# Fitting a minibinder to the surface of a cupin protein

The binder in this tutorial covers a patch near the N-terminus of a cupin domain-containing protein from Alphaproteobacteria. The patch runs from a short helix through a loop into a strand, and takes in a few residues from farther along the chain. It offers several arginines, some acidic side chains, small hydrophobic spots and exposed backbone.

Target sequence: MARTMRRGEARVLDLPGRIATEVASAATGASSSTVRLVEIAPGTTSRGPHLHDGFEEVIHVLEGTGVLRTDGGDHPLAPGDTALVPSGERHQTVNTGDVTLALFCVFPVADIRPGTREFESWDSA

Starting binder, a helical design of 91 residues: GLTKEDLIEVYKKAEAEIDKRGGDKRHFAYLIYKYANEASPLDEDEDLGELAKLGKTIKKANESDMATPEEEAKADEAADKLIKIFEELVK

Modelled complex:
Amino acid sequence: MARTMRRGEARVLDLPGRIATEVASAATGASSSTVRLVEIAPGTTSRGPHLHDGFEEVIHVLEGTGVLRTDGGDHPLAPGDTALVPSGERHQTVNTGDVTLALFCVFPVADIRPGTREFESWDSA
Amino acid sequence: GLTKEDLIEVYKKAEAEIDKRGGDKRHFAYLIYKYANEASPLDEDEDLGELAKLGKTIKKANESDMATPEEEAKADEAADKLIKIFEELVK
């Protein structure tokens, strides 16, 4: 049966370099997807690089501007843009603007934690 | 330390952020702890020591994407307690 999640009831995590609001996942009854609203304040030290082993990430820009930084280079992000990050590709979303960079992030797994790997810097392996 | 007026301001600031952004009860408790600690760092061995202990439990879960199910449960319980205590302090 269909369910709705009110944003005011969603789990919010104050993670390094971002705020993540998890509006869909196993915790909300999903079997095969996670959706996070990710907000990155201007002037905030960004999260270090990370990757998702075993699944891709789709990132849609709701507000603000930035770059999707990868080992292969920087990709501009503007409202309405959509990025696909393949499984295993290190990436970092960086707010280059003066307003919140707001992202709608979709993962084709109900729990992203087992496959998510964080790096201290681009030089760490 | 924190005066009652400081505590009221902390509580109002956390409420305003929840009104603006949303978030669950644990996030509200996290903001209360964060703002209180920013105003005057809380010490487990001083006045408001129970709030400091509860806040650290919440912080561990709220600032980590790798919290275990046990840590999640402890943080949820700590959030309920922290809010209750803080509401009595600002009455």

All structures and effects on binding described here are computed predictions, not measurements. Each candidate is made from the best design so far and compared with it.

## G22A+R26W+H27N

Binder G22, in the loop after the first helix, grazes target R7 and G8. In the second helix, R26 lies against target R11 despite their shared charge, and H27 touches target V12 and hydrogen bonds to D14. What happens with alanine, tryptophan and asparagine in their places?

The candidate ranks far worse and is dropped. It has no reliably predicted placement on the target, so the loss cannot be traced to any one change.

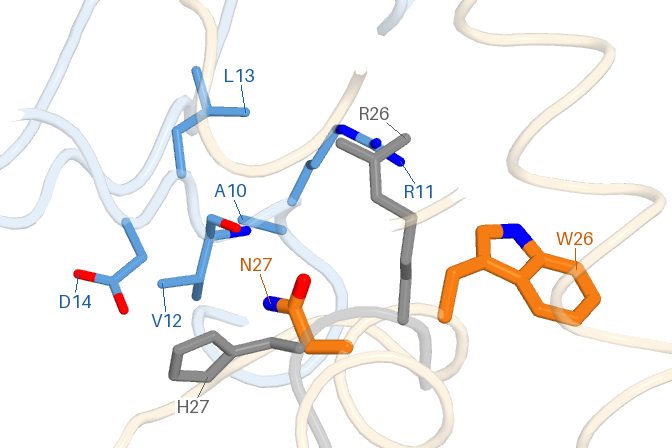
H27N and R26W beside target A10 to D14, with old side chains in gray, new ones in orange and target residues in blue. Only one of the repeated predictions is pictured each time, with dashes for its possible hydrogen bonds; only those that persist from model to model count as bonds in the text.

## G22V

Binder G22 has no side chain and only skims target R7 and G8. How does a branched, hydrophobic valine fare here?

It ranks worse, and glycine stays. V22 does rest against target R7, but the contact brings no net benefit. Valine restricts the backbone much more than glycine does, which may strain this loop.

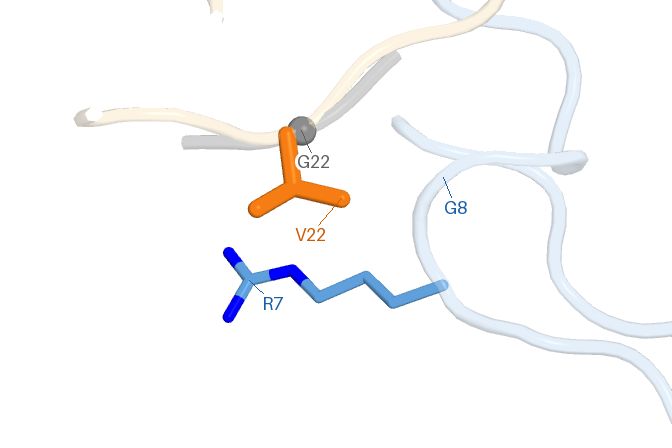
G22V with target R7 and G8.

## M66N

Binder M66, in the loop after the third helix, makes only glancing contact with target R113. Does a shorter, polar asparagine make a difference?

The ranking is about the same, and the change is not kept. N66 brushes R113 just as lightly, suggesting that neither side chain contributes much.

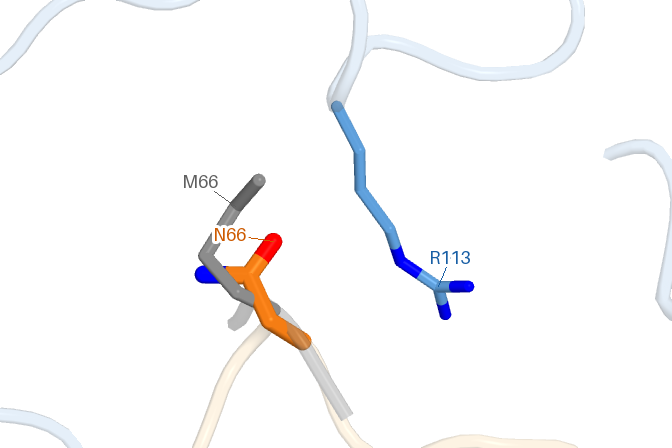
M66N with target R113.

## G23R

Binder loop residue G23 lies in faint contact with target R7, G8, A10 and V12. What does a long, positive arginine do here?

This candidate ranks worse and is set aside. R23 only grazes target G8, and the backbone hydrogen bond from binder D24 moves from target A10 to G8. The loop appears to shift to accommodate the side chain.

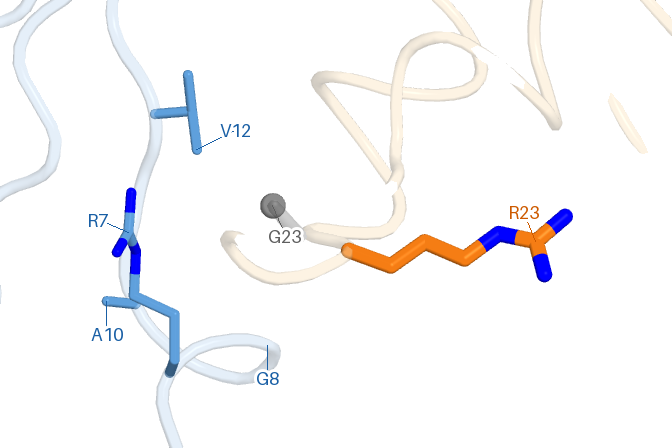
G23R with target R7, G8, A10 and V12.

## Y30M

Binder Y30, in the second helix, rests against target D14. How does flexible methionine compare with the aromatic ring?

Methionine ranks worse, so tyrosine remains. M30 makes no lasting contact with the target, and binder H27 loses its hydrogen bond to D14. The ring probably helps organize the binder's surface around this aspartate.

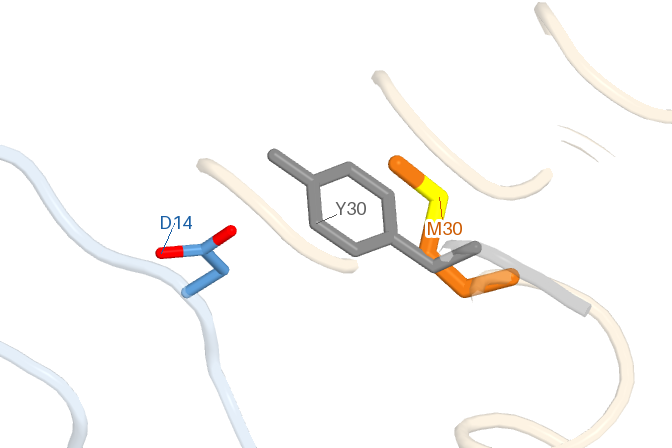
Y30M with target D14.

## N62L+E63K+D65Y

In the binder's third helix, N62 forms a backbone-to-backbone hydrogen bond with target D14, and E63 lies against the same residue. Just beyond, D65 touches target L15, forms salt bridges with R36 and R113, and has a backbone hydrogen bond to R113. What follows from leucine, lysine and tyrosine at these positions?

The result ranks far worse, with no dependable bound arrangement, and is discarded. Removing two negative charges and adding a positive one near target arginines is a plausible cause, though the changes are not separated here.

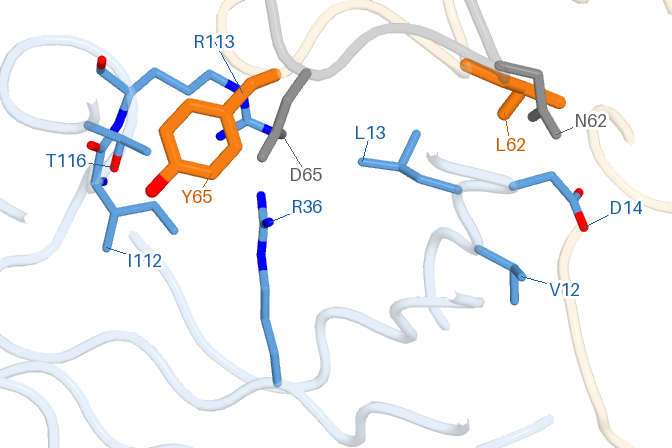
D65Y and N62L laid onto the earlier design's pose, with target residues including D14, R36 and R113.

## D24E+A61V+D65L

Binder loop residue D24 sits against target A10 and R11, hydrogen bonding backbone to backbone with the first and forming a salt bridge with the second. Binder A61 grazes target L13, while D65 pairs with target R36 and R113. How does the design respond to a longer acid and two hydrophobic replacements?

It ranks far worse, and none of the changes is kept. The prediction settles on no clear complex. Leucine cannot form the salt bridges of D65, but the other changes may also contribute.

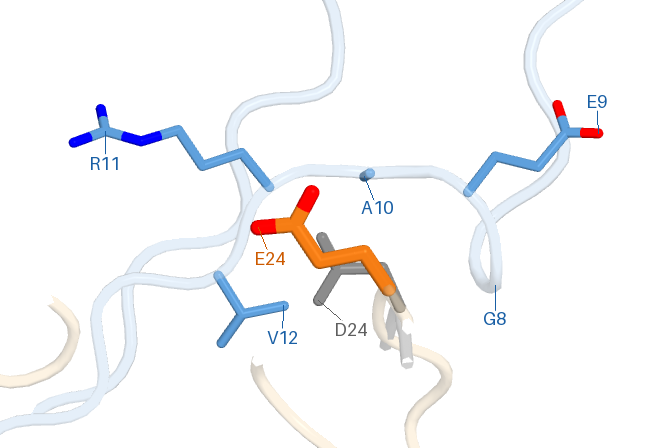
D24E with target G8 to V12.

## D65Y

Binder D65 lies against target L15 and pairs its charge with R36 and R113. What happens when tyrosine replaces it and nothing else changes?

This change alone ranks far worse, so aspartate stays. The binder's position becomes uncertain, showing that D65Y is enough to produce the kind of loss seen with N62L+E63K+D65Y. A bulky neutral ring likely suits this arginine-lined spot poorly.

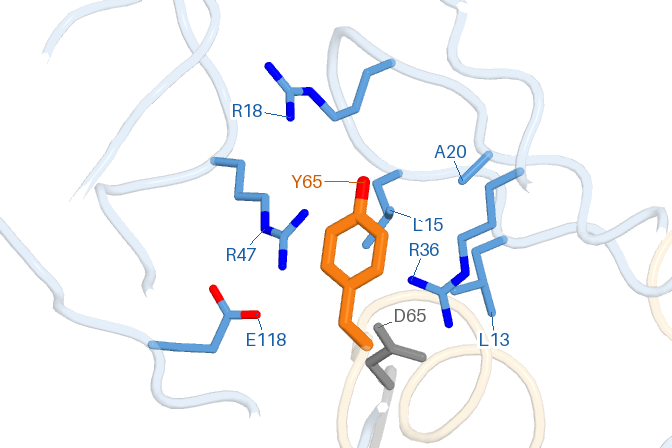
D65Y with target residues including L15, R18 and R36.

## D65G

Glycine removes the binder D65 side chain that reaches target L15, R36 and R113, and adds no bulk. Where does that leave the design?

It ranks worse and is not kept. G65 only skims target L15 and R113, and the salt bridges are gone. Since glycine costs less than tyrosine, a reasonable reading is that losing the charge hurts and adding bulk hurts further.

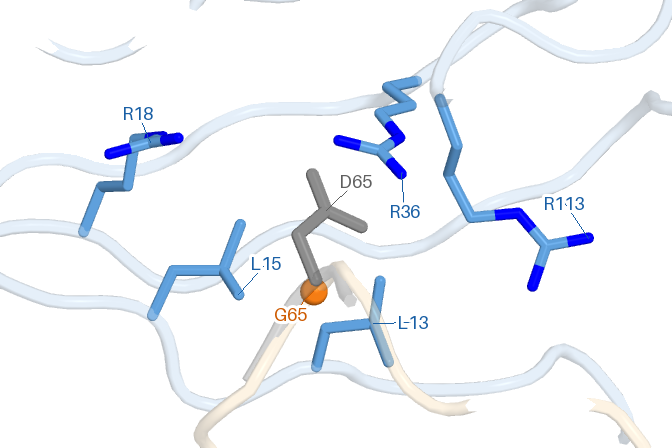
D65G with target L13, L15, R18, R36 and R113.

## D19E+H27S+M66N

Binder D19, in the first helix, has no persistent target contact. H27 touches target V12 and hydrogen bonds to D14, and M66 grazes target R113. What comes of glutamate, serine and asparagine together?

The candidate ranks better and becomes the best design so far, carrying all three changes forward. S27 hydrogen bonds to the backbone of target V12, E19 just reaches target R7, and N66 still brushes R113. Binder R21 also switches its salt bridge from target E39 to D14. M66N made little difference alone, which points toward the other two changes without singling out either.

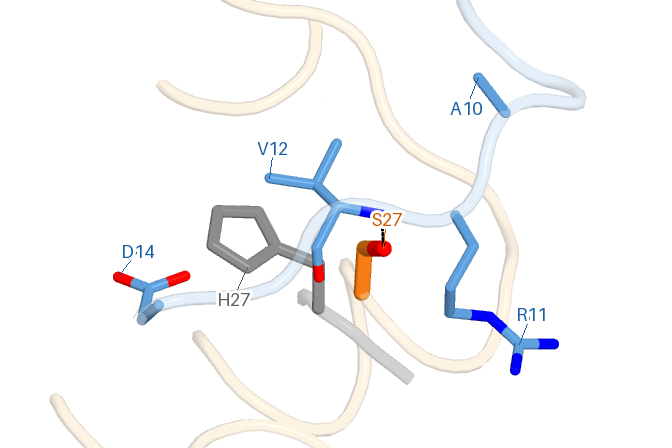
H27S with target A10, R11, V12 and D14.

## D24N

Binder D24 now lies against target E9, A10 and R11, keeping its backbone bond to A10 and its salt bridge to R11. How does asparagine, similar in shape but uncharged, compare?

Asparagine ranks worse, and D24 is retained. N24 keeps the contacts with E9 and A10, including the backbone bond, but lets go of R11. Binder D76 loses its salt bridge to R11 too, so the charge at position 24 seems to help position that arginine for other partners.

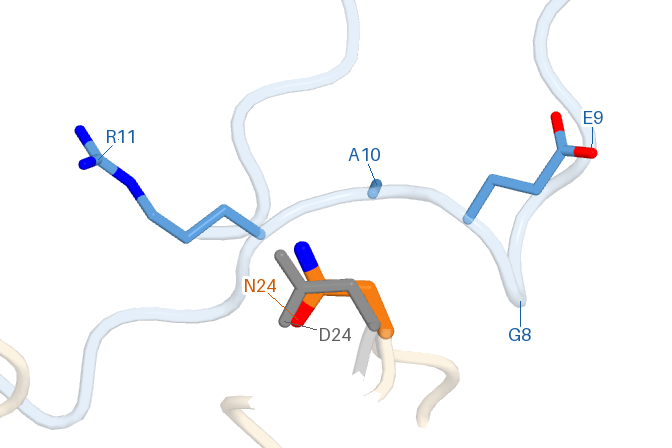
D24N with target G8, E9, A10 and R11.

## R21L+G23H+D65N

Binder R21 has a backbone hydrogen bond to target R7 and a salt bridge with D14. G23 bonds backbone to backbone with target R7, and D65 touches target L15 while pairing, in this design, with R18 and R36. What is the effect of leucine, histidine and asparagine here?

The combination ranks far worse and is dropped, with no trustworthy model of the complex. It removes charged partners at two sites and puts a side chain on a loop glycine, any of which could matter.

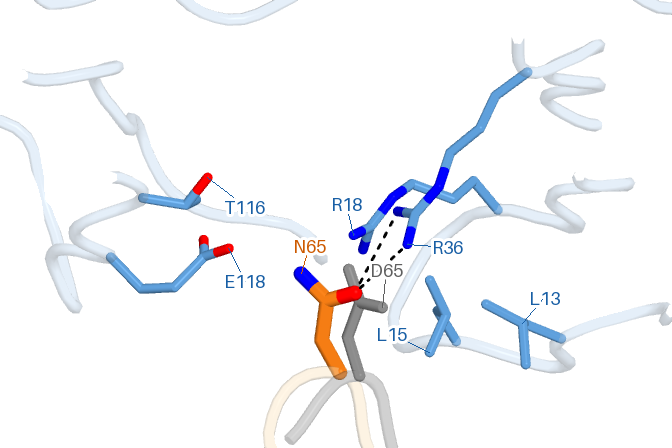
D65N with target residues including L15, R18 and R36.

## E19R+D24E+E63D

Binder E19 grazes target R7, D24 holds target A10 and R11, and E63 lightly contacts target D14, L15 and P16. How do one charge reversal and two changes of acid length play out?

They rank far worse and are not kept. No convincing placement emerges to explain why. Arginine at binder position 19 might repel target R7, or the longer E24 might fit poorly, but neither is tested alone.

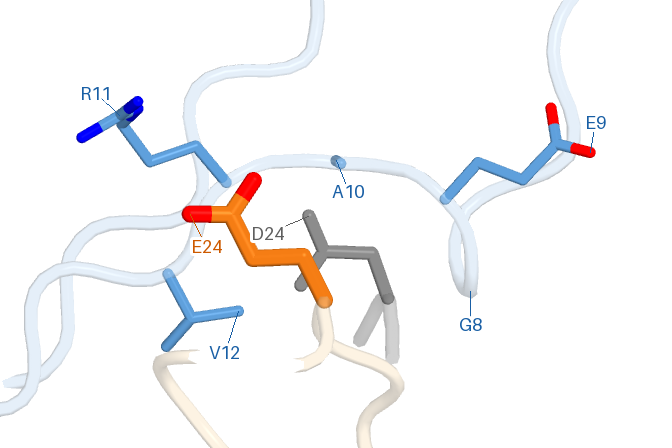
D24E with target G8 to V12.

## G23T+D24S+E72D

Binder G23 and D24 make backbone bonds to target R7 and A10, respectively. D24 and E72, the latter in the fourth helix, both form salt bridges with target R11. What do threonine, serine and a shorter acid do to this arrangement?

This candidate ranks far worse and is discarded. Its docking is too uncertain to yield contacts. Disturbing the loop and two partners of R11 at once is a likely explanation, with each change's share unknown.

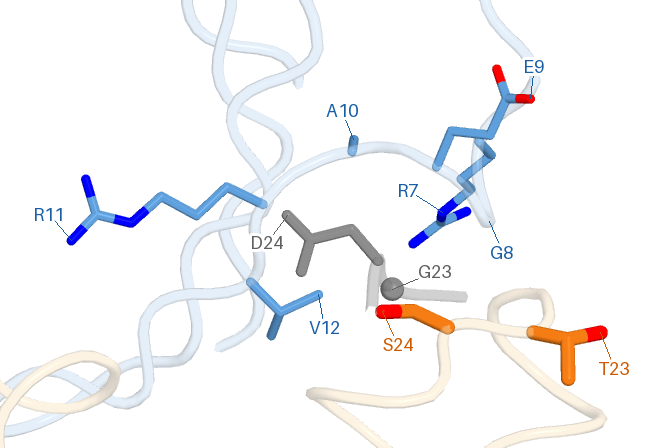
D24S and G23T with target R7 to V12.

## S27Y

Binder S27 hydrogen bonds to the backbone of target V12. What happens when this small side chain gives way to tyrosine?

Tyrosine ranks better and is carried into the new best design so far. Y27 lies against V12, replacing the hydrogen bond with a contact that probably shields the hydrophobic valine from water. Nearby, binder R21 leaves target D14 to touch I19 and pair with E39, while binder Y30 gains a hydrogen bond to D14. Binder A67 loses a backbone hydrogen bond to target R113, a loss the gains apparently outweigh.

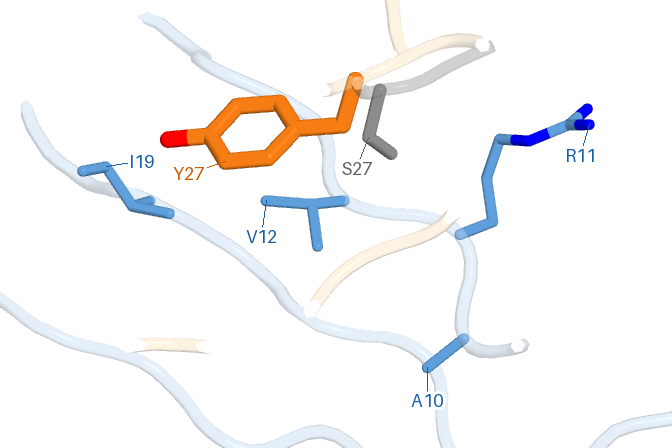
S27Y with target A10, R11, V12 and I19.

## R21E+G22E+D24I

Binder R21 rests on target I19 and pairs with E39, G22 skims target R7, and D24 contacts target E9, A10 and R11. How does the binder fare with two glutamates and an isoleucine?

It ranks far worse, lacks a well-defined position on the target, and is dropped. E21 could repel target E39, and I24 cannot form a salt bridge with R11, though these remain inferences about a combined change.

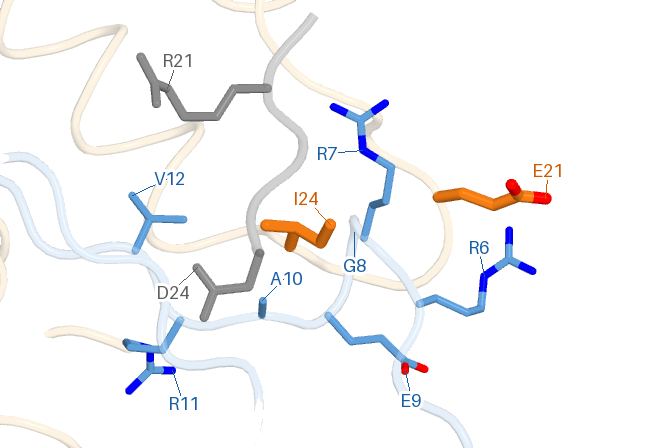
D24I and R21E laid onto the earlier design's pose, with target R6 to V12.

## G22D+R26G+Y27F

Binder G22 grazes target R7, R26 lies against the like-charged target R11, and Y27 covers target V12. What results from aspartate, glycine and phenylalanine?

The candidate ranks far worse, so the best design so far stands. F27 still covers V12 and D22 rests against R7, but G26 has no stable target contact. Binder K20 and G23 lose their backbone bonds to target R7, and D24 loses touch with target E9. The loop may be distorted by losing its glycine, or the second helix loosened by gaining one.

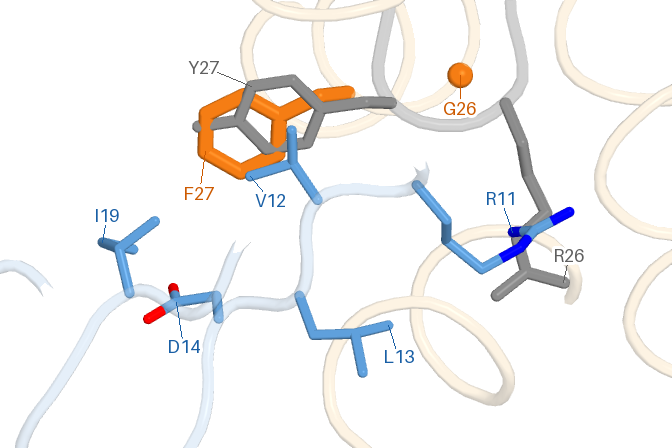
Y27F and R26G with target R11, V12, L13, D14 and I19.

## D76N

Binder D76, in the fourth helix, forms a salt bridge with target R11. What does neutral asparagine do at this position?

It ranks about the same, and D76 stays. N76 hydrogen bonds to R11, which seems an adequate substitute. The contrast with D24N suggests that the charges around one arginine need not matter equally.

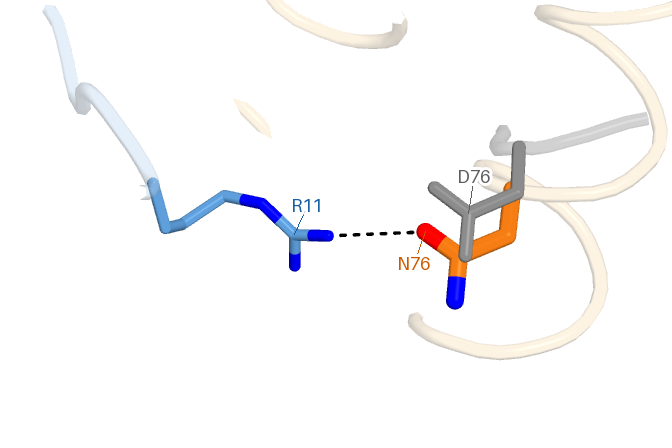
D76N with target R11.

## R21F

Binder R21 lies against target I19 and forms a salt bridge with E39. How does a hydrophobic phenylalanine compare?

It ranks worse and is not kept. F21 has a backbone hydrogen bond to target R7, while binder K20 loses its own, and the ring keeps neither of arginine's contacts. Arginine probably suits the site because its hydrocarbon stem can meet I19 while its charged tip reaches E39.

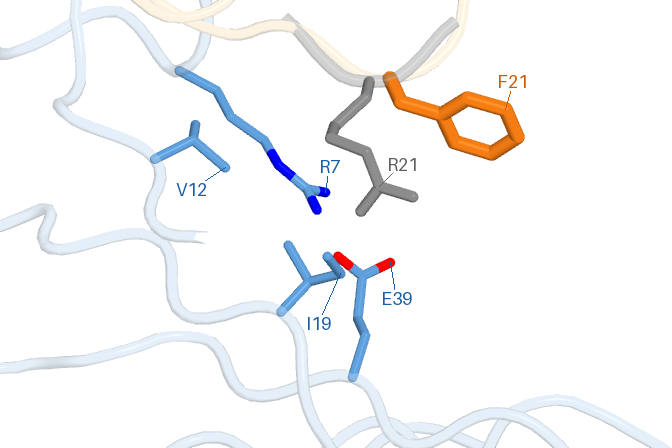
R21F with target R7, V12, I19 and E39.

## What this target wants from a binder

The best design overall comes from D19E+H27S+M66N followed by S27Y, and so differs from the start by D19E+H27Y+M66N. It ranks far better than the starting design, and its interface is predicted with confidence.

Final binder sequence: GLTKEDLIEVYKKAEAEIEKRGGDKRYFAYLIYKYANEASPLDEDEDLGELAKLGKTIKKANESDNATPEEEAKADEAADKLIKIFEELVK

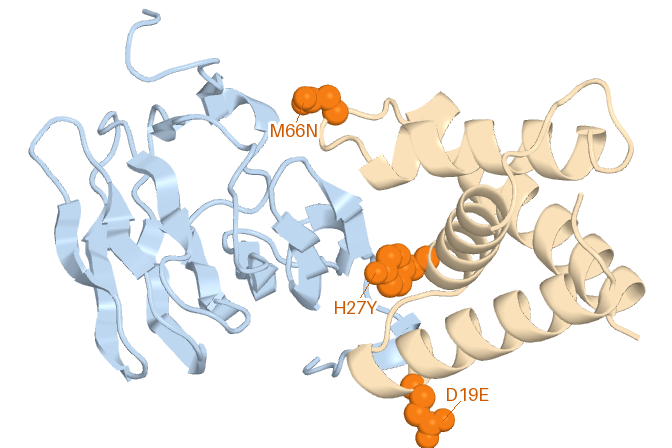
The whole final complex, with the target in pale blue, the binder in pale orange and side chains that differ from the start as orange spheres.

The predictions favor aspartates facing the target's arginines. Binder D65 meets target R36 and R113, and binder D24 meets target R11, supported by E72 and D76. A neutral amide serves about as well at binder position 76 but not at 24, and position 66 accepts either methionine or asparagine.

Along the target's strand, the predictions favor tyrosine over serine at binder position 27, covering target V12, and tyrosine over methionine at position 30, against target D14. Binder K34 adds a salt bridge to D14, though it is never varied. At binder position 21, arginine suits the mixed surface of target I19 and E39.

Backbone hydrogen bonds complete the modelled interface, joining binder K20 and G23 to target R7, binder D24 to target A10, and binder N62 to target D14. The predictions favor keeping glycine at binder positions 22 and 23, and avoiding bulk in that loop, loss of charge at 21, 24 or 65, and especially a large neutral ring at 65.